# Reading a minibinder interface on an L,D-transpeptidase

The target is an L,D-transpeptidase from Cyanobacteriota, possibly a single domain of the protein, and the binder is a 65-residue miniprotein.

Target sequence: MDAPSPLKRCLMVLCFGAAGLLAAGAWQDQVSDRWRFEEPFARTRLVRLATVITQAPDTLMTANTRVVISLSRRRLILYQNDEVQGEFSVAIGQDDWETPAGEFVVRDMRTDPVWQHPITKEAIGPGPSNPLGSRWIGFLVEGQYHIGIHGTNQETLIGEAVSHGCVRMLEADINTLYSHVKVGTPIKVVP

Starting binder: QYLYYDFPDDKDALLFVGLQYERYKKLGLKMKPYSEKTREKVKYYYEKETGKELDPEGFKKPLPF

Co-folded model of the target and the binder:
């Protein structure tokens, strides 16, 4: 219903733009004359050195990632730099609880989530009786209904349309995905 | 923080739908449509677990959305 507030959009643009302009400006002043004579390798080499110095490996893992979920194929595709980084089998919502198609972003992330039974409110901690498995990646909130990508304590059901809207993954696969996404990572769900 | 959004048991999902339908109707909120087969199951588990009749007019026809 609500678009991001003008303040939140303005703040994101300012933070991204200011940091990028300052770093790029200093970098270009030092490289510009030499870069013109040494086509791609001169620029690539200096950019790589700056990247290695200023960025941690975990930052490189989340850089330019996006997720596509194909409901008809029951597959999740992780892209990085517009190339397939991984492709995983998923369980999806069953009839009457179809996983919503559309364009979303990662809204919240949890390691070792506590599951609360939606009716009794009983809390189940991490472990073999927790249906969320070891990771949660939320992308849709509608009232009390939260839909996300999560692990599972029932790995034999992966590949089936058996959930109540969430996208379930093998534990090894959700752990790989979790390390490549952040709050704001695009998620597209297609039929 | 607690997360409570995927059910290990279809019975609990069906009961939850019945509870949400009664709440949404009182608030004038829209709820997604369910198949007739699912609505019959929702009515059954809601009435069994709560002892109250689920709105029979609202569950004989598709919900307005």

The site combines strands carrying target W115, H117, H146 and H150 with loops carrying D96, W97, P118, I119 and H164. The binder lays its N-terminal loop along the strands and its first helix against target W97 and I119. A later loop and the second helix reach target D96.

All structures and outcomes here come from computation, not from experiment. Each mutant is made from, and compared with, the baseline, the best binder up to that point.

## 1. F7L

Problem: What happens when F7L puts an aliphatic side chain in the N-terminal loop?

Solution: The mutant ranks far lower. F7 rests against target P118 and H164, with a backbone hydrogen bond to H164, whereas the leucine version cannot be placed reliably. Branched leucine may fit poorly where a flat ring lies, but without a trustworthy structure that is a guess.

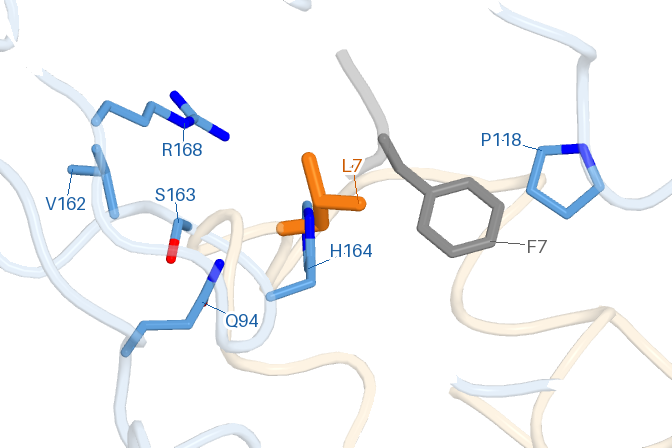
F7L overlaid on the baseline pose near target P118, H164 and R168, with the old side chain gray, the new one orange and target residues blue. Here and below, any dashes link polar atoms that lie close in one sampled model; the text follows the consensus of the predictions, so the two can differ.

## 2. F7P, D12Y, L14H, K26E

Problem: How does F7P in the loop fare alongside D12Y, L14H and K26E in the first helix?

Solution: Predicted affinity falls. P7 still meets target P118 and H164 but lacks the backbone hydrogen bond. Y12 trades a hydrogen bond to target H117 for wider packing, H14 leaves target W97, and E26 only grazes the target. The binder shifts, and its D10 loses hydrogen bonds to target Q94 and H164. No one mutation can be blamed.

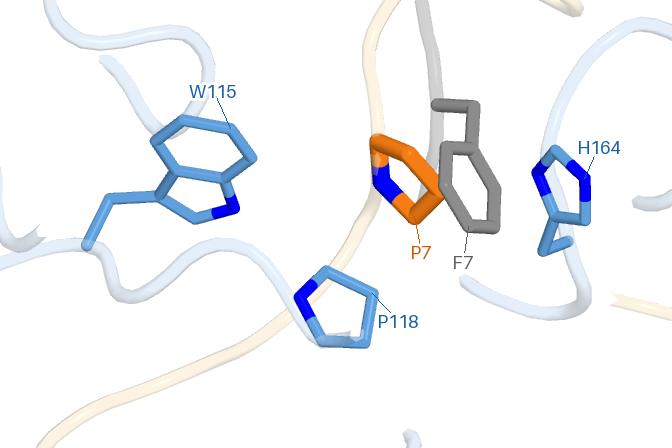
F7P beside target W115, P118 and H164, with the old binder overlaid on the new pose.

## 3. Y5W

Problem: Does the larger ring of Y5W make a difference in the N-terminal loop?

Solution: The mutation is predicted to be tolerated, with no clear gain. Tyrosine lies against target H146, and tryptophan keeps that contact while adding Y145. The extra aromatic surface apparently contributes little.

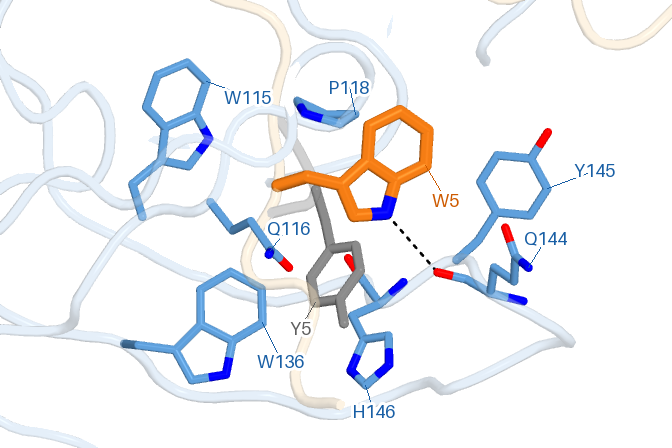
Y5W with target W136, Y145 and H146.

## 4. Y4W

Problem: What does the same exchange, Y4W, do one position earlier?

Solution: The ranking is essentially unchanged. Y4 only brushes target W115 and Q116, while W4 settles against Q116 and P118. Binder A13 loses touch with target W97, which may offset the closer fit.

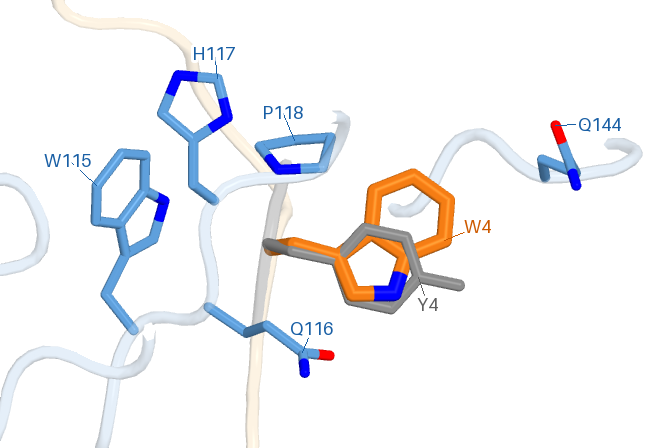
Y4W with target W115, Q116 and P118.

## 5. Y4I

Problem: How does this loop position respond to the branched aliphatic side chain of Y4I?

Solution: The mutation is predicted to strengthen binding, and it becomes the baseline. The binder repositions, and I4 nestles against target L132 and W136, although binder A13 again leaves target W97. Compact isoleucine plausibly fits a hydrophobic patch that neither aromatic side chain reaches in these models.

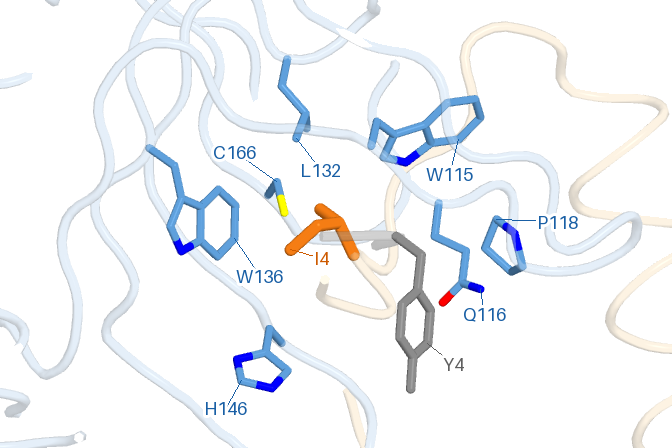
Y4I with target W115, Q116, L132 and W136.

## 6. D12T

Problem: What follows when D12T removes a charge early in the first helix?

Solution: Predicted affinity rises, and D12T is carried forward. Aspartate hydrogen-bonds to target H117, whereas threonine leans on I119, a nonpolar neighbor that may suit its methyl group.

The pose also changes, so the benefit need not be local. Binder Q20 gains a hydrogen bond to target Q144, and binder I4 now lies by target P118, Q144 and Y145, pairing its backbone with Q144 and H146. Binder Y5 occupies the target's L132 and W136 patch.

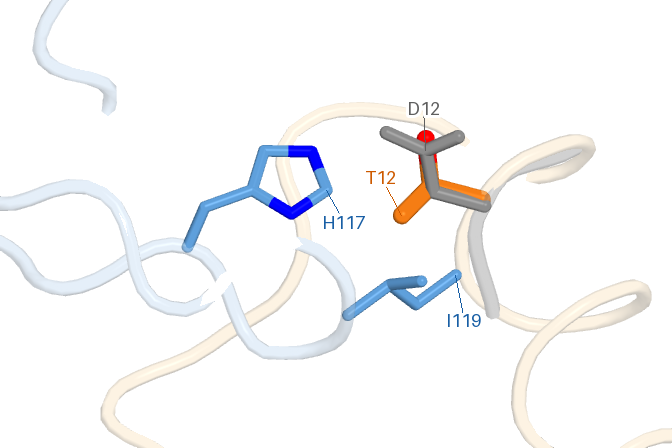
D12T near target H117 and I119, with the old binder overlaid on the new pose.

## 7. L3I, T12Y, A13F, Y34L

Problem: What comes of combining L3I and Y34L in the loops with T12Y and A13F in the first helix?

Solution: The set is predicted to be severely damaging, and no dependable pose emerges. In the baseline, L3 touches target Q144 and H146, T12 touches I119, A13 touches H164, and Y34 touches D96 and W97. Large rings at 12 and 13 could crowd the interface, but their effects cannot be separated from the others.

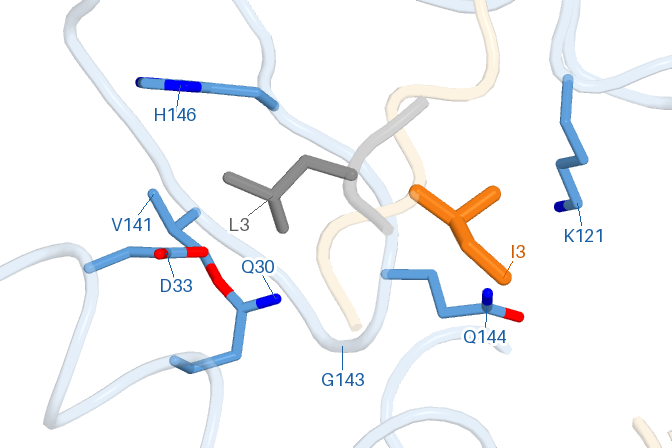
L3I overlaid on the baseline pose near target Q144 and H146.

## 8. I4Y

Problem: With T12 in place, what does restoring the loop tyrosine through I4Y do?

Solution: This mutant ranks lower. Y4 reaches target W136 but gives up isoleucine's backbone pairing with Q144 and H146, and binder Y5 is displaced from target L132 and W136. Isoleucine thus outranks tyrosine in both backgrounds, perhaps because it lets the loop lie more closely.

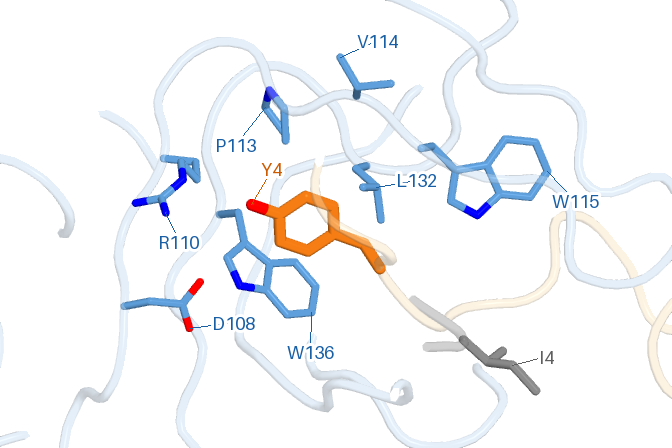
I4Y near target W115, L132 and W136, with the old binder overlaid on the new pose.

## 9. D9S, L15V, G28I, F65Y

Problem: How do L15V in the first helix and D9S, G28I and F65Y in loops affect the complex?

Solution: Together they are predicted to destabilize it greatly. Locally little changes: position 9 still skims target H164, V15 keeps to target I119, and positions 28 and 65 make no lasting contact. The binder moves, and its Y2 and L3 lose contacts, but these do not explain so large a drop. Replacing a flexible glycine might strain the binder itself.

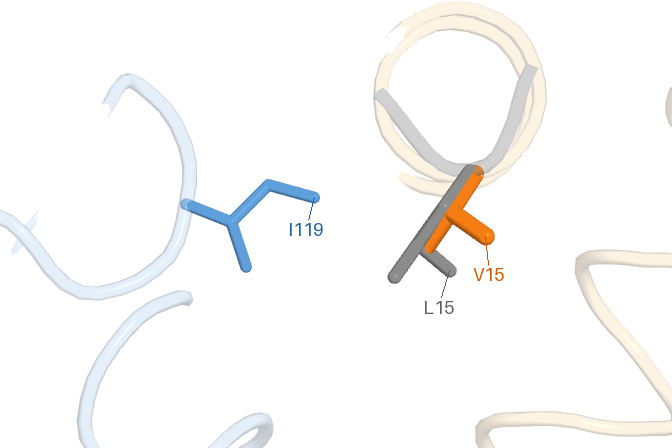
L15V beside target I119, with the old binder overlaid on the new pose.

## 10. I4V, F7M, F16H, L19A

Problem: What is the effect of I4V and F7M in the loop with F16H and L19A in the first helix?

Solution: The combination is predicted to weaken binding. V4 moves to target Q116 and P118 without the earlier backbone pairing. M7 keeps target P118 and H164 but loses Y145, which H16 picks up. A19 no longer reaches target I119. Reduced hydrophobic coverage is a possible cause, though no mutation is isolated.

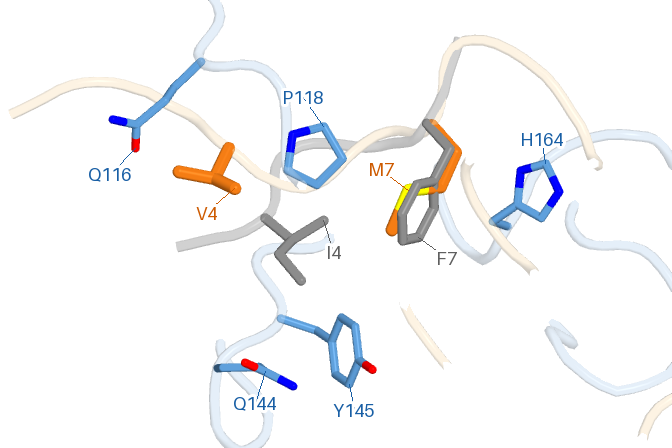
I4V and F7M with target Q116, P118, Y145 and H164.

## 11. P33S

Problem: Does P33S matter in the loop before the second helix?

Solution: Predicted affinity holds about level. Proline only skirts target D96, and serine makes no persistent contact. Neither the light touch nor proline's rigidity seems important here.

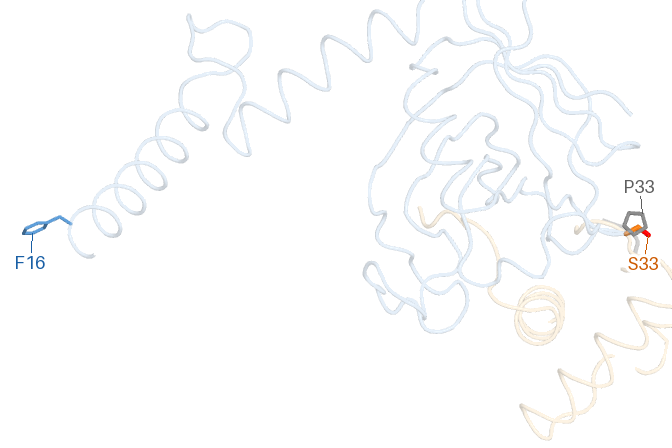
P33S with the target's F16.

## 12. Y5D

Problem: What happens when Y5D exchanges a loop aromatic for a small acid?

Solution: The mutant ranks about the same, and the baseline stays. Y5 covers target L132, W136 and H146, while D5 turns to Q116 and P118. As the loop rearranges, binder Q1 meets target R110 and binder Y2 hydrogen-bonds to target D108. These new contacts may compensate for those lost.

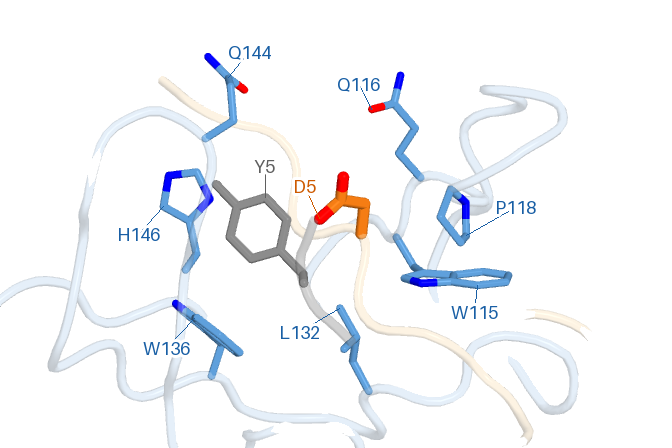
Y5D with target Q116, P118, L132, W136 and H146.

## 13. R23K

Problem: How does R23K, a swap of basic residues in the first helix, fare?

Solution: It is predicted to be tolerated, without advantage. Arginine has only a glancing contact with target Q144, and lysine has no steady partner. The charge is preserved and little interface is at stake.

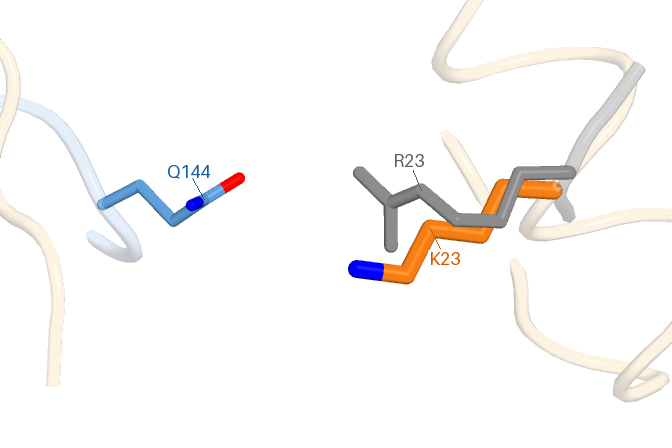
R23K near target Q144.

## 14. Y5D, D6I, F7M, L14Y

Problem: What results from Y5D, D6I and F7M in the loop together with L14Y in the first helix?

Solution: The mutant is predicted to stabilize the complex, and all four mutations enter the baseline. D6 has a hydrogen bond to target H150 and a salt bridge to R168. I6 gives these up to sit among target P131, L132, W136 and H150, keeping the backbone bond to W115. D5 faces target Q116 and P118, M7 retains P118 and H164, and Y14 engages W97 more fully than leucine.

Y5D alone is neutral and already brings the Q1 and Y2 contacts seen here, so the gain presumably needs something from the other mutations. Burying I6 in the patch that Y5 vacates is an attractive explanation, but it is not tested separately.

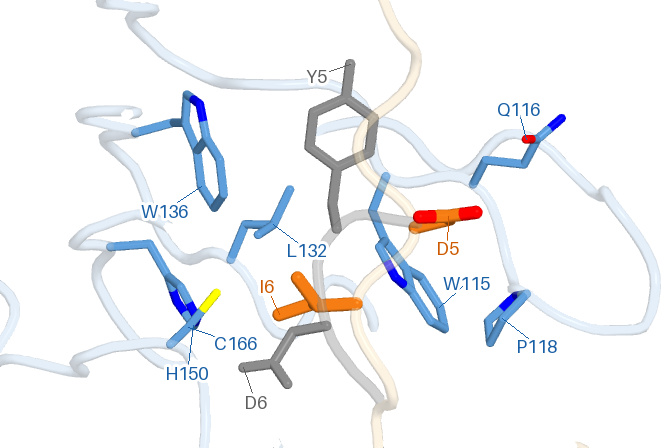
D6I and Y5D with target Q116, P118, L132, W136 and H150.

## 15. L3F

Problem: What does an aromatic ring near the N-terminus, L3F, change?

Solution: The ranking hardly moves. Both side chains lie against target Q116, a polar residue that probably offers little reward for more hydrophobic surface.

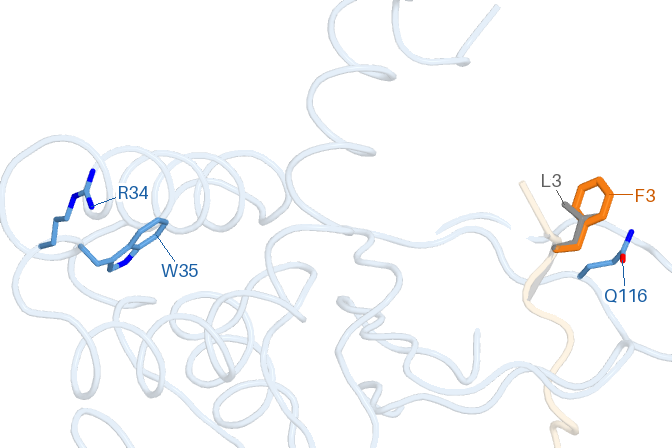
L3F with target R34, W35 and Q116.

## 16. I6W

Problem: How does the loop respond to the larger side chain of I6W?

Solution: Predicted affinity falls sharply. W6 keeps target P131, L132 and H150 and adds hydrogen bonds with Q116 and H150, but loses W136. The pose shifts, and binder Y2 loses hydrogen bonds to target R110 and W136. The bulky ring seems to push the loop out of its arrangement, at a cost its new contacts do not repay.

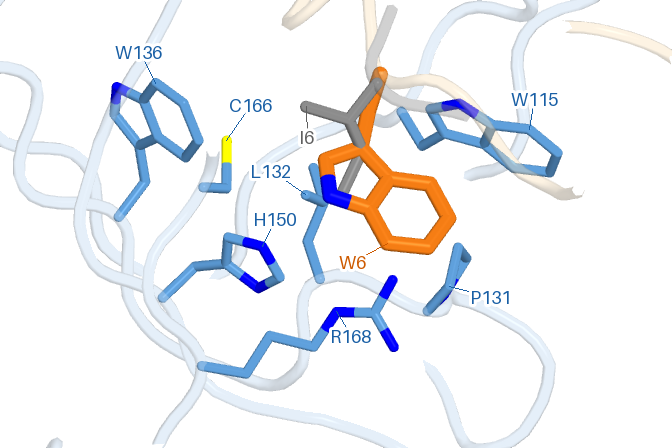
I6W with target W115, P131, L132, W136 and H150.

## 17. I6T, D9Y, D10S, V17M

Problem: What do I6T and D9Y in the loop do alongside D10S and V17M in the first helix?

Solution: This mutant ranks much lower and yields no credible placement. In the baseline, I6 fills the hydrophobic patch and D10 hydrogen-bonds to target Q94 and H164, while D9 and V17 are peripheral. Polar threonine and short serine could each undermine an anchor, although their shares are unknown.

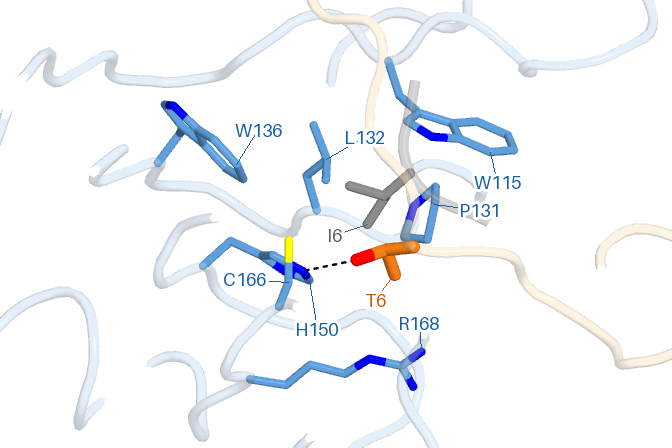
I6T overlaid on the baseline pose near target L132, W136 and H150.

## 18. L3K, I4R, I6L, P8D

Problem: How do L3K, I4R, I6L and P8D act together in the N-terminal loop?

Solution: They are predicted to weaken binding substantially. K3 forms a salt bridge with target D108, but R4 leaves target L132 and W136 and approaches the like charge of K121. L6 moves to target Y145 and H164, and D8 exchanges target W115 and P118 for P131. Dislodging both hydrophobic side chains from the patch probably outweighs the salt bridge, though the individual effects remain unresolved.

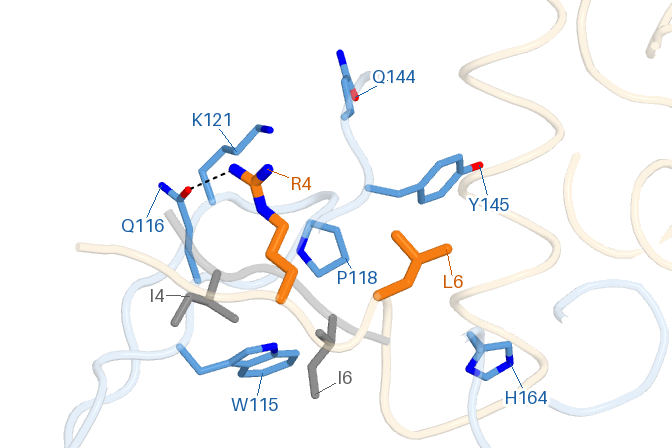
I4R and I6L with target Q116, K121, Y145 and H164.

## What the target wants

The best design is mutant 14, carrying Y4I, Y5D, D6I, F7M, D12T and L14Y. It ranks far higher than the start, and its interface is predicted with confidence.

Final binder: QYLIDIMPDDKTAYLFVGLQYERYKKLGLKMKPYSEKTREKVKYYYEKETGKELDPEGFKKPLPF

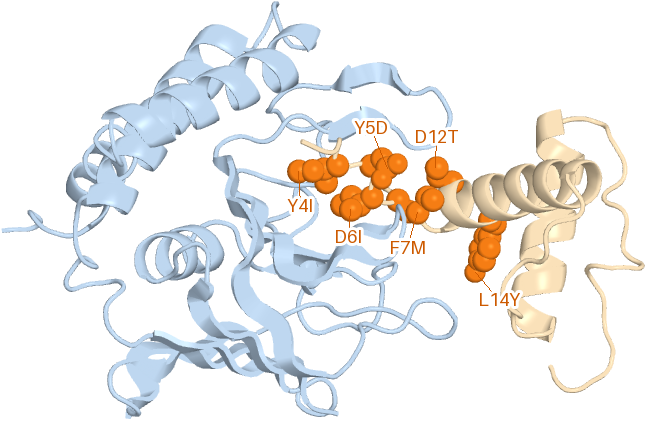
The whole final complex, with the target pale blue, the binder pale orange and side chains that differ from the start as orange spheres.

The predictions favor compact hydrophobic side chains at binder positions 4 and 6, where isoleucines share target L132 and W136 and make backbone hydrogen bonds to Q116 and W115. Binder Y2 adds hydrogen bonds to target D108 and W136. Position 7 covers target P118 and H164 with phenylalanine or, in the best design, methionine.

In the first helix, threonine is favored over aspartate at 12, joining binder L15, F16 and L19 around target I119. Binder D10 bonds to target Q94 and H164, and binder Y14 meets target W97. Binder K32, Y34, S35 and T38 hold target D96 and W97 in both the starting and final designs, though none is tested alone.

Positions 3, 5, 23 and 33 accept the single changes tried. The predictions argue against tyrosine at 4, tryptophan at 6 and leucine at 7 and, less certainly, against adding charge at 4 or bulk at 12 and 13. Above all, they discourage gaining contacts at the expense of the loop's fit.